# Substitutions in an antibody Fv against a DUF4440 protein

The target was a DUF4440 domain-containing protein from Morganellaceae.

Target sequence: MNNQKELIAHQSIMELHQWIEDVFTNDQQKGAVSLEKLLSCFSPEFSMITTRGHIAFFVQVSELFHQNIGYKPSLKIEIDSIKTLVNTGDTVVCQYRETHCMNGINQSRWSVVIIEFKEGNALWRYLHETSIVV

Starting Fv, with heavy and light chains each numbered sequentially: VH: QVQLVQSGAEVKKPGASVKVSCKASGYTFAGYYINWMRQAPGQGLEWMGWINFQNGGTTYADKFQGRVTFTLDTSISTAYMELSRLRSDDTAVYYCARADSYDIYQYDALDIWGQGTLVTVSS VL: DVVMTQSPLSLPVTLGQPASISCRSSQSFGSSSGFTYLHWYLQKPGQSPQLLIYLVSNRFSGVPDRFSGSGSGTDFTLKISRVEAEDVGVYYCMQRHKKLRTFGQGTKLEIK

Here is the predicted structure of the unmutated complex.
């Protein structure tokens, strides 16, 4: 039960970032379809702190992705080092490293996500990102 | 030092075409979009469109659709703007500028501008 | 398409006094705007434009803290708390919506 929620949370981290990549690249016109999937992962109460120190709520995150369909066609997102920090009740907290690569330039961050389960669905409740300065 | 250096002033007759170059130095075009603007004498700035360096994709402002073409030669870090079927009201200073597109939280502001290229269209 | 309207178009100011420039978008505030791509530029006499404020309220590197931006929806404001001689020029707002960009008409700031 708790192991299954942990696996679903890890899959959500991987899938969400694939859909972000799809939105920005719009390869084979997948941007709009993947945007729908991407936005369905968020709790209505979602909030985050971006690598630029900005506070964003679901509305701001939705606008970001709608404004950027196909805007970064060479973007590649790699996820690694997923670690479960908390797995109790309907809440899973994970840490992971996220690397954006565009034309050989890499930008990495450590991310912490709080995922809450409602009716078996993993919903992103909170995300905090810290830039890895190179 | 990061710079965009444009080609020199041009004088053209109505009906001709002009091709303005914009050469980047101090960085590669990778990760940036080149925007083109113009400014008629005594007038404000007007956005003409942009070119995506990665796939050559372009977006043109409606006013210029069908008359303007943006191209890119990445081997020499140079963007081009060609405006055809020139009219006297195309007389302007033409600017290139790059948009910051470094990560997904990009500012998308025009942070580096070329020096401008005066194009004069007169009969 | 979006039209950006600036006011005033001409702004004479006494040195050391505050100045305020308004920029209004023709589209109503009905869109979800988490990242508002609204920027301010200054074109000093004889120079190319330069970035002052990005994303409504953030000062670009090297811009003095006497410059500030604010606003939301359709209404945006650039303020200069104490005008200096080097602030003379034409100020433009510019908004990006999806892939399209639109400049305001410009506001010419002069020392009277």
């Amino acid at each position: 039960m708790n192991n299954q929620k942990e696996l679903i949370a890890h899959q959500s981290i991987m899938e969400l970032h694939q859909w972000i990549e799809d939105v920005f690249t719009n390869d084979q016109q997948k941007g709009a379809v993947s945007l729908e999937k991407l936005l369905s992962c968020f709790s209505p109460e979602f909030s985050m702190i971006t690598t630029r120190g900005h506070i964003a709520f679901f509305v701001q995150v939705s606008e970001l992705f709608h404004q950027n369909i196909g805007y970064k066609p060479s973007l590649k997102i790699e996820i690694d080092s997923i670690k479960t920090l908390v797995n109790t009740g309907d809440t899973v907290v994970c840490q992971y490293r996220e690397t954006h690569c565009m034309n050989g330039i890499n930008q990495s961050r450590w991310s912490v996500v709080i995922i809450e389960f409602k009716e078996g669905n993993a919903l992103w409740r909170y995300l905090h990102e810290t830039s890895i300065v190179v | 030092q990061v710079q965009l250096v444009q080609s020199g002033a041009e004088v053209k007759k109505p009906g001709a075409s002009v091709k303005v170059s914009c050469k980047a130095s101090g960085y590669t075009f990778a990760g940036y979009y080149i925007n083109w603007m113009r400014q008629a004498p005594g007038q404000g700035l007007e956005w003409m469109g942009w070119i995506n360096f990665q796939n050559g994709g372009t977006t043109y402002a409606d006013k210029f659709q069908g008359r303007v073409t943006f191209t890119l030669d990445t081997s020499i870090s140079t963007a081009y703007m060609e405006l055809s079927r020139l009219r006297s009201d195309d007389t302007a200073v033409y600017y290139c500028a790059r948009a910051d597109s470094y990560d997904i939280y990009q500012y998308d502001a025009l942070d580096i501008w070329g020096q401008g290229t005066l194009v004069t269209v007169s009969s | 398409d979006v039209v950006m309207t600036q006011s005033p178009l001409s702004l004479p100011v006494t040195l050391g006094q505050p100045a305020s420039i308004s920029c209004r978008s023709s589209q109503s505030f009905g869109s979800s705007s988490g990242f508002t791509y609204l920027h301010w530029y200054l074109q000093k006499p004889g120079q190319s434009p330069q970035l002052l404020i990005y994303l409504v309220s953030n000062r670009f590197s090297g811009v003095p803290d006497r410059f500030s931006g604010s606003g939301s929806g359709t209404d945006f404001t650039l303020k200069i708390s104490r005008v200096e001689a080097e602030d003379v020029g034409v100020y433009y707002c510019m908004q990006r919506h999806k892939k399209l960009r639109t400049f305001g008409q410009g506001t010419k700031l002069e020392i009277k």

All structures, and every gain, loss or unchanged result described here, were computed rather than measured.

## Arginine in place of heavy Tyr102, leucine in place of light Gly34

In the starting Fv, the first reference, heavy Tyr102 rested against target Ile105, while light Gly34 grazed target Gln60 and Glu63. The mutant came out far ahead in the prediction and became the reference. Light Leu34 lay against target His54, Ala56 and Gln60, whereas heavy Arg102 only brushed target Met102 and Gln107. The surface covered by leucine may explain the gain, but neither substitution was tested alone.

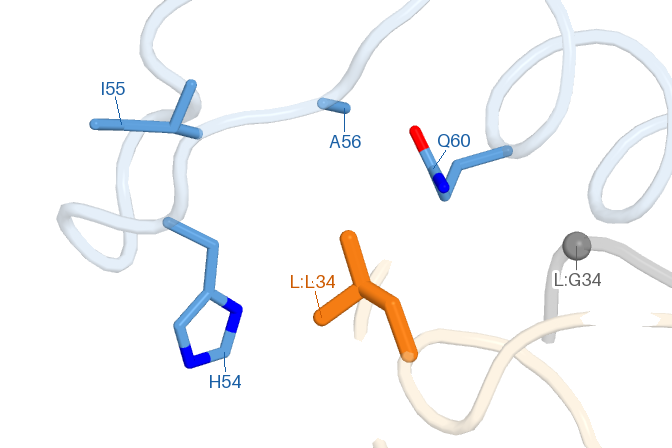
Leucine (orange) in place of light Gly34 (gray, old binder overlaid on the new pose), with target His54, Ala56 and Gln60 in blue. Dashes in these pictures mark polar contacts in a single prediction; the text goes by what most predictions agree on, which may be fewer bonds.

## Tyrosine in place of light Ser31, leucine in place of light Arg101

Light Ser31 hydrogen-bonded to target Glu63, and light Arg101 to target Tyr71. The predicted effect was negative. The tyrosine hardly reached target Glu63 and the leucine found no stable partner, so lost hydrogen bonds at either site could be responsible.

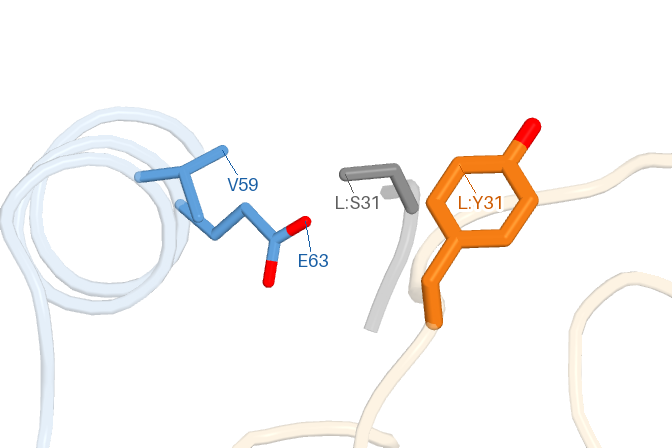
Tyrosine in place of light Ser31, with target Val59 and Glu63.

## Aspartate in place of heavy Gln106

Heavy Gln106 leaned on target Arg52 and hydrogen-bonded to it. Aspartate was predicted to boost binding and was carried into the reference. It formed a salt bridge with target Lys72, suggesting that a negative charge suited this basic patch better than a neutral amide.

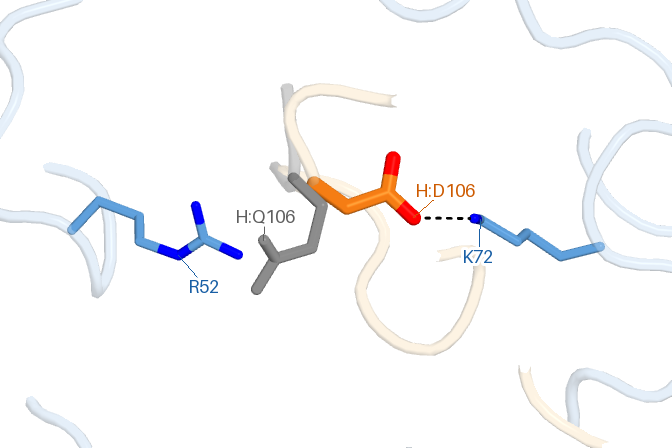
Aspartate in place of heavy Gln106, with target Arg52 and Lys72.

## Tryptophan in place of heavy Asp103

Heavy Asp103 formed a salt bridge with target Arg52. This mutant came out behind in the prediction. Tryptophan touched target Gln107 and made a backbone hydrogen bond to target Lys72, apparently too little to repay the lost charge pair.

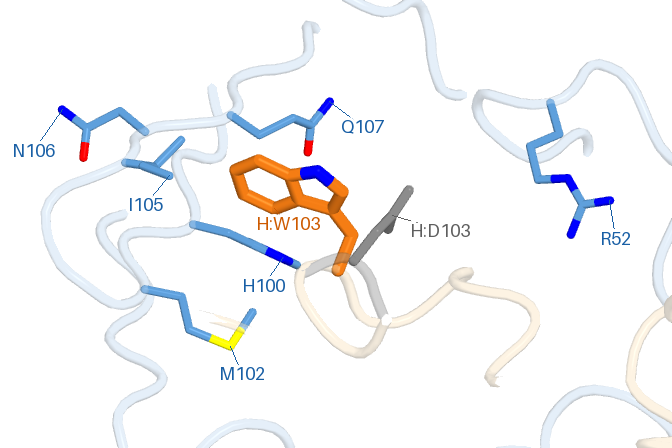
Tryptophan in place of heavy Asp103, with target Arg52 and Gln107.

## Phenylalanine in place of light Tyr37

Light Tyr37 sat against target Gln67 and hydrogen-bonded to target Asn68. Phenylalanine was predicted to diminish binding sharply. The ring kept its contact but the hydrogen bond vanished, pointing to the hydroxyl as the important group.

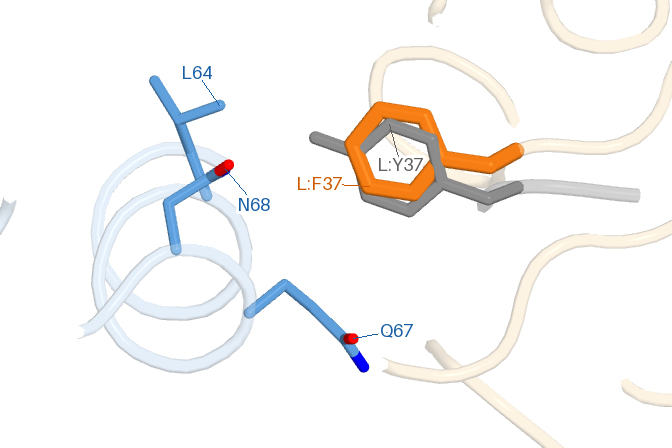
Phenylalanine in place of light Tyr37, with target Gln67 and Asn68.

## Serine in place of heavy Ala30, tyrosine in place of heavy Asp103

Heavy Ala30 skimmed target Asn103, and heavy Asp103 paired with target Arg52. The prediction put this mutant behind. Serine stayed peripheral, while tyrosine made the same contacts as the earlier tryptophan. Removing the acid was the likelier cause, although heavy Asp106 picked up a bridge to target Arg52.

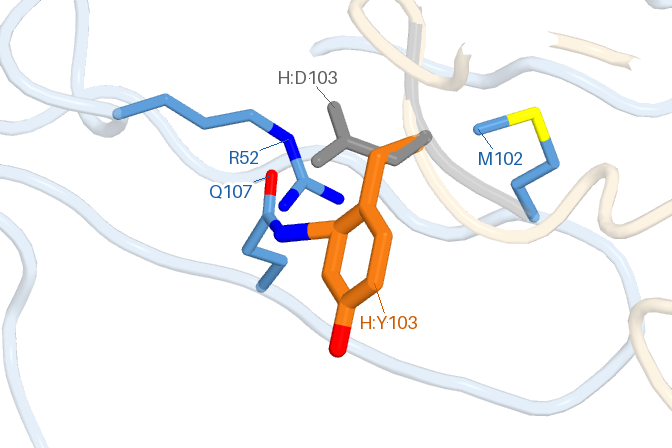
Tyrosine in place of heavy Asp103, with target Arg52 and Gln107.

## Threonine in place of light Tyr37

Light Tyr37 engaged target Gln67 and Asn68. With threonine, the predicted effect was strongly negative. The position had no lasting target contact, and the bridge from heavy Asp106 to target Lys72 also disappeared. A hydroxyl on so short a side chain probably could not span the gap.

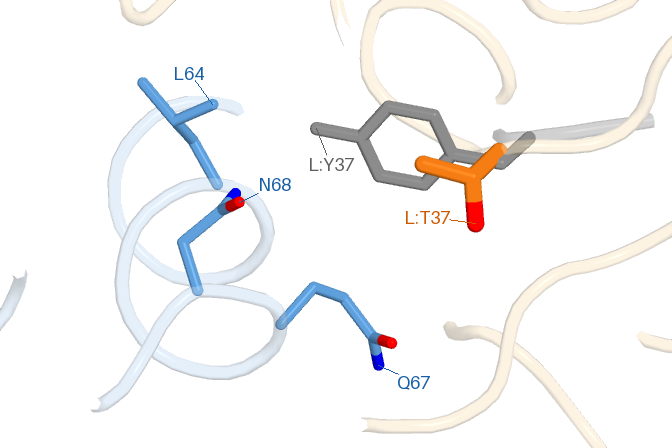
Threonine in place of light Tyr37, with target Gln67 and Asn68.

## Valine in place of heavy Tyr33, glutamate in place of heavy Asp103

Heavy Tyr33 lay against target Tyr71 and hydrogen-bonded to its backbone, while heavy Asp103 bridged to target Arg52. The prediction was about level, and the reference stayed. Glutamate preserved the bridge. Valine lost touch with the target, but heavy Trp50 now met target Tyr71, perhaps compensating.

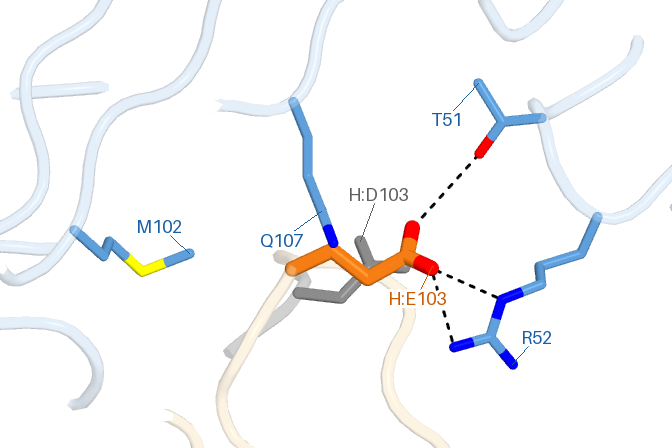
Glutamate in place of heavy Asp103, with target Thr51 and Arg52.

## Leucine in place of heavy Tyr105

Heavy Tyr105, in CDR-H3, nestled among target Thr50, Arg52, Leu64 and Glu129, hydrogen-bonding to the last. The mutant fell far behind in the prediction. Leucine retained only the backbone hydrogen bond to target Arg52, suggesting that this site needed the ring's reach and polar tip more than hydrophobicity alone.

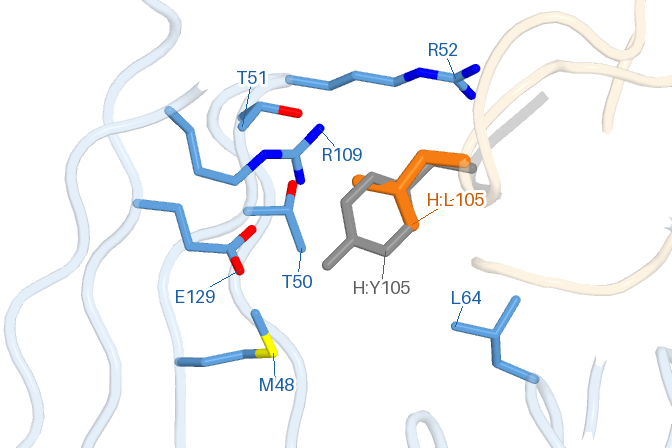
Leucine in place of heavy Tyr105, with target Thr50, Arg52, Leu64 and Glu129.

## Histidine in place of light Tyr37

Light Tyr37 reached from CDR-L1 to target Gln67 and Asn68. Histidine was predicted to diminish binding, though less than phenylalanine or threonine. It held no steady contact, presumably being too short, and the contacts did not explain its milder penalty.

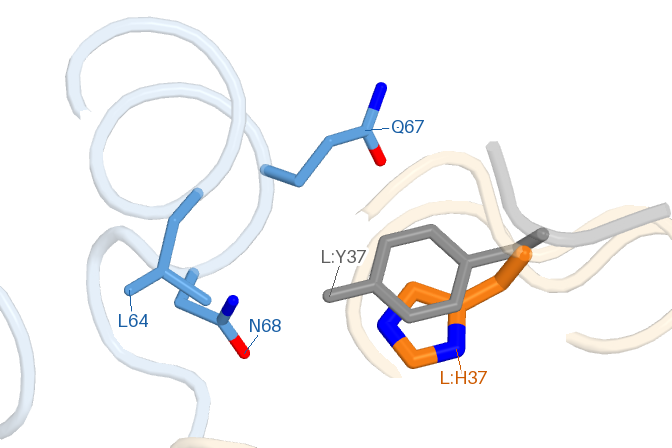
Histidine in place of light Tyr37, with target Gln67 and Asn68.

## Tyrosines in place of light Phe35 and Lys98

Light Phe35 covered target Gln60 and Leu64, and light Lys98 made a backbone hydrogen bond to target Gln67. Together the substitutions had a negative predicted effect. Light Tyr35 kept the same partners, whereas light Tyr98 lost the bond and merely grazed target Tyr71, making it the likelier, though unproven, cause.

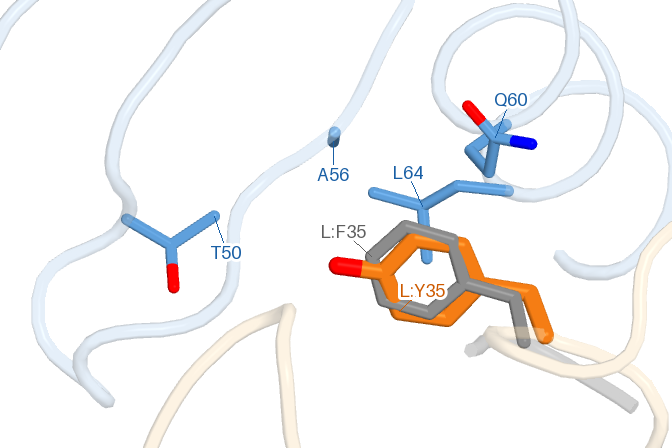
Tyrosine in place of light Phe35, with target Gln60 and Leu64.

## Arginines in place of heavy Ile104 and light Gly30

Heavy Ile104 pressed against target Phe24 and His100, while light Gly30 scarcely met target Glu63. The pair came out behind in the prediction. Light Arg30 gained contacts with target Glu63 and His66. Heavy Arg104 kept its neighbours and added bridges to target Glu98 and Glu129, but approached target Arg109. Repulsion and the cost of burying a charge may have outweighed the new bonds.

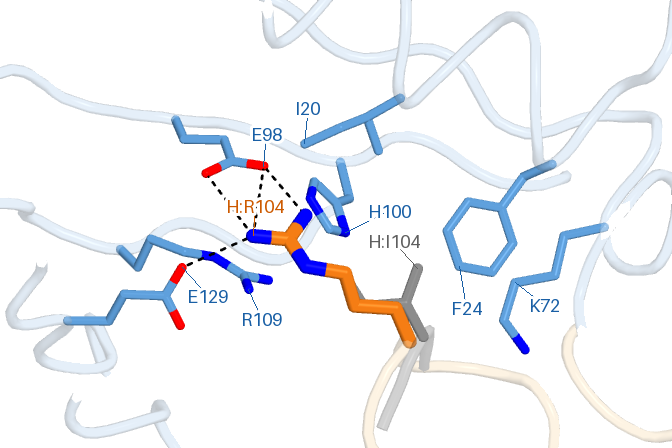
Arginine in place of heavy Ile104, with target Phe24, Glu98, His100, Arg109 and Glu129.

## Phenylalanine in place of heavy Arg102, tryptophan in place of heavy Asp103

Heavy Arg102 brushed target Met102 and Gln107, and heavy Asp103 paired with target Arg52. Predicted binding was essentially unchanged, so the reference was kept. Both rings settled against target Met102 and Ile105, with tryptophan also reaching target His100, Asn106 and Gln107. Since tryptophan alone had fallen behind, phenylalanine seemed to offset its cost, possibly through this broader packing.

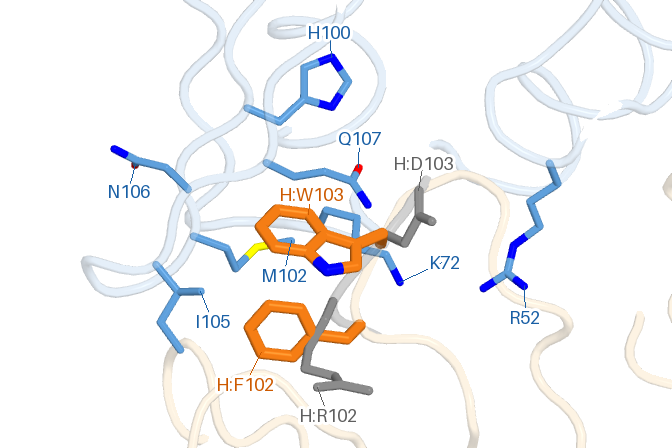
Phenylalanine and tryptophan in place of heavy Arg102 and Asp103, with target Arg52, Met102 and Ile105.

## Lysine in place of heavy Ser101, asparagine in place of heavy Tyr105

Heavy Ser101 lightly touched target Lys72 and Met102, while heavy Tyr105 filled the site between target Thr50, Arg52, Leu64 and Glu129. The predicted effect was strongly negative. The complex could not be modelled reliably, leaving new contacts unknown. Losing the tyrosine was a plausible cause, given the leucine result.

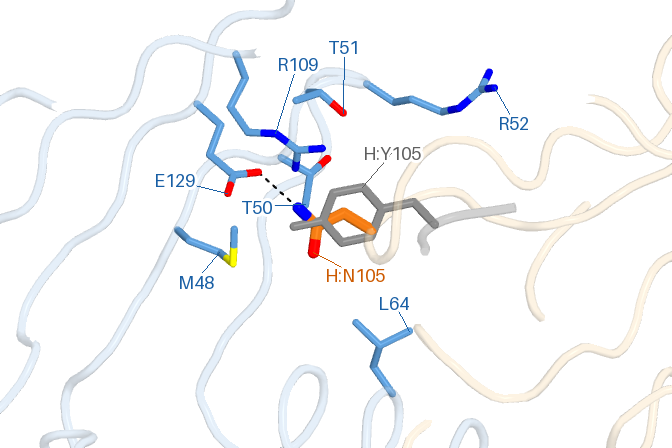
Asparagine in place of heavy Tyr105, with target Thr50, Arg52, Leu64 and Glu129.

## Glutamine in place of heavy Arg102, leucine in place of light Arg96

Heavy Arg102 made only glancing contacts. Light Arg96 hydrogen-bonded to target Asn68 and the backbone of target Gln67, and lay against target Tyr71. Binding was predicted to diminish greatly. No dependable pose emerged; leucine's inability to supply those bonds was a likely reason, but the substitutions were not separated.

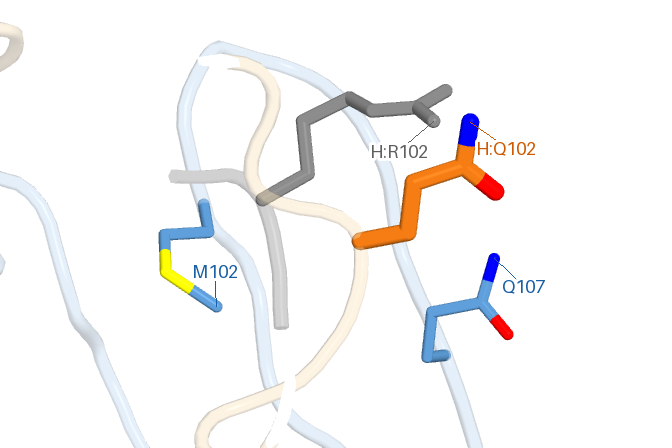
Glutamine in place of heavy Arg102, with target Met102 and Gln107.

## Tyrosine in place of light Leu34, leucine in place of light Arg101

Light Leu34 covered target His54, Ala56 and Gln60, and light Arg101 hydrogen-bonded to target Tyr71. In the prediction, this mutant trailed the reference. The tyrosine retained only target His54, and light Leu101 had no stable contact. A poorer fit, the missing bond or both could account for this.

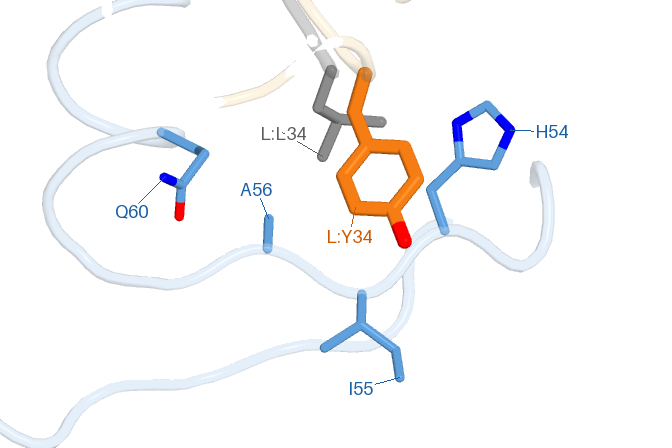
Tyrosine in place of light Leu34, with target His54, Ala56 and Gln60.

## Glutamine in place of heavy Asn55, methionine in place of light Ser31

Heavy Asn55 grazed target Pro73, while light Ser31 made backbone and side-chain hydrogen bonds to target Glu63. The predicted effect was positive, and the mutant became the reference. Glutamine had no steady partner and methionine kept only the backbone bond, so local contacts did not explain the gain. Elsewhere, heavy Trp50 met target Tyr71 and light Lys99 met target Gly70, perhaps reflecting a small shift in fit.

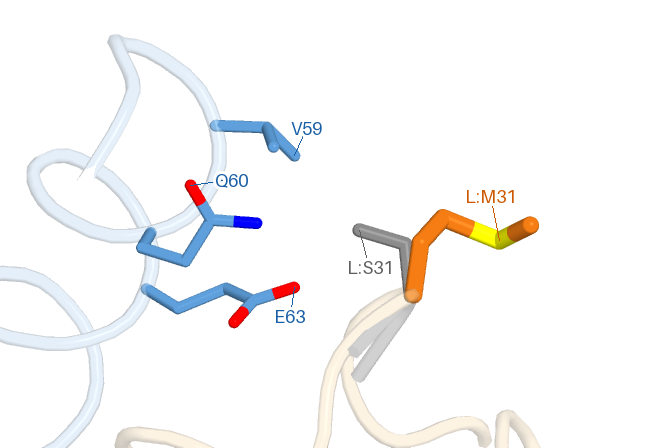
Methionine in place of light Ser31, with target Val59, Gln60 and Glu63.

## The final design and what the target wanted

That last reference was the best overall, far ahead of the start in the prediction. It carried heavy Gln55, Arg102 and Asp106, and light Met31 and Leu34.

Final sequence: VH: QVQLVQSGAEVKKPGASVKVSCKASGYTFAGYYINWMRQAPGQGLEWMGWINFQQGGTTYADKFQGRVTFTLDTSISTAYMELSRLRSDDTAVYYCARADSRDIYDYDALDIWGQGTLVTVSS VL: DVVMTQSPLSLPVTLGQPASISCRSSQSFGMSSLFTYLHWYLQKPGQSPQLLIYLVSNRFSGVPDRFSGSGSGTDFTLKISRVEAEDVGVYYCMQRHKKLRTFGQGTKLEIK

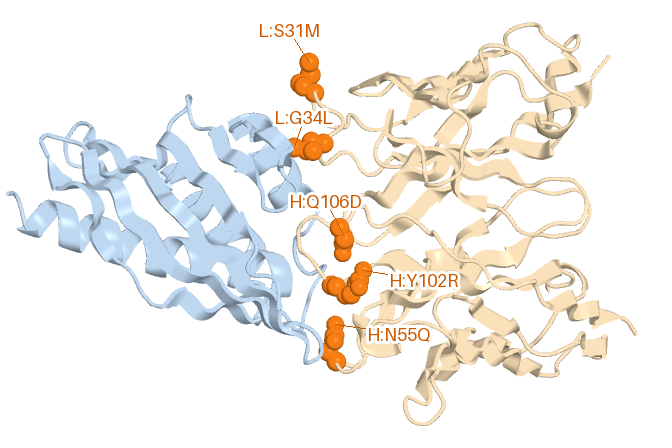
The final complex, with the target pale blue, the binder pale orange and side chains that differ from the start as orange spheres.

In CDR-H3, the predictions favored tyrosine at heavy 105 to reach target Glu129, nonpolar isoleucine at heavy 104 against target Phe24, and acids at heavy 103 and 106 facing target Arg52 and Lys72. Paired aromatics at heavy 102 and 103 only broke even.

On the light chain, they favored tyrosine at 37, bonded to target Asn68. Paired substitutions also supported, less directly, leucine at light 34 over target His54 and Ala56, and arginines at light 96 and 101 along target Gln67 to Tyr71.

The predictions argued against shortening heavy Tyr105 or light Tyr37, removing their hydroxyls, placing a lone aromatic at heavy 103 and, more tentatively, bringing positive charge near target Arg109.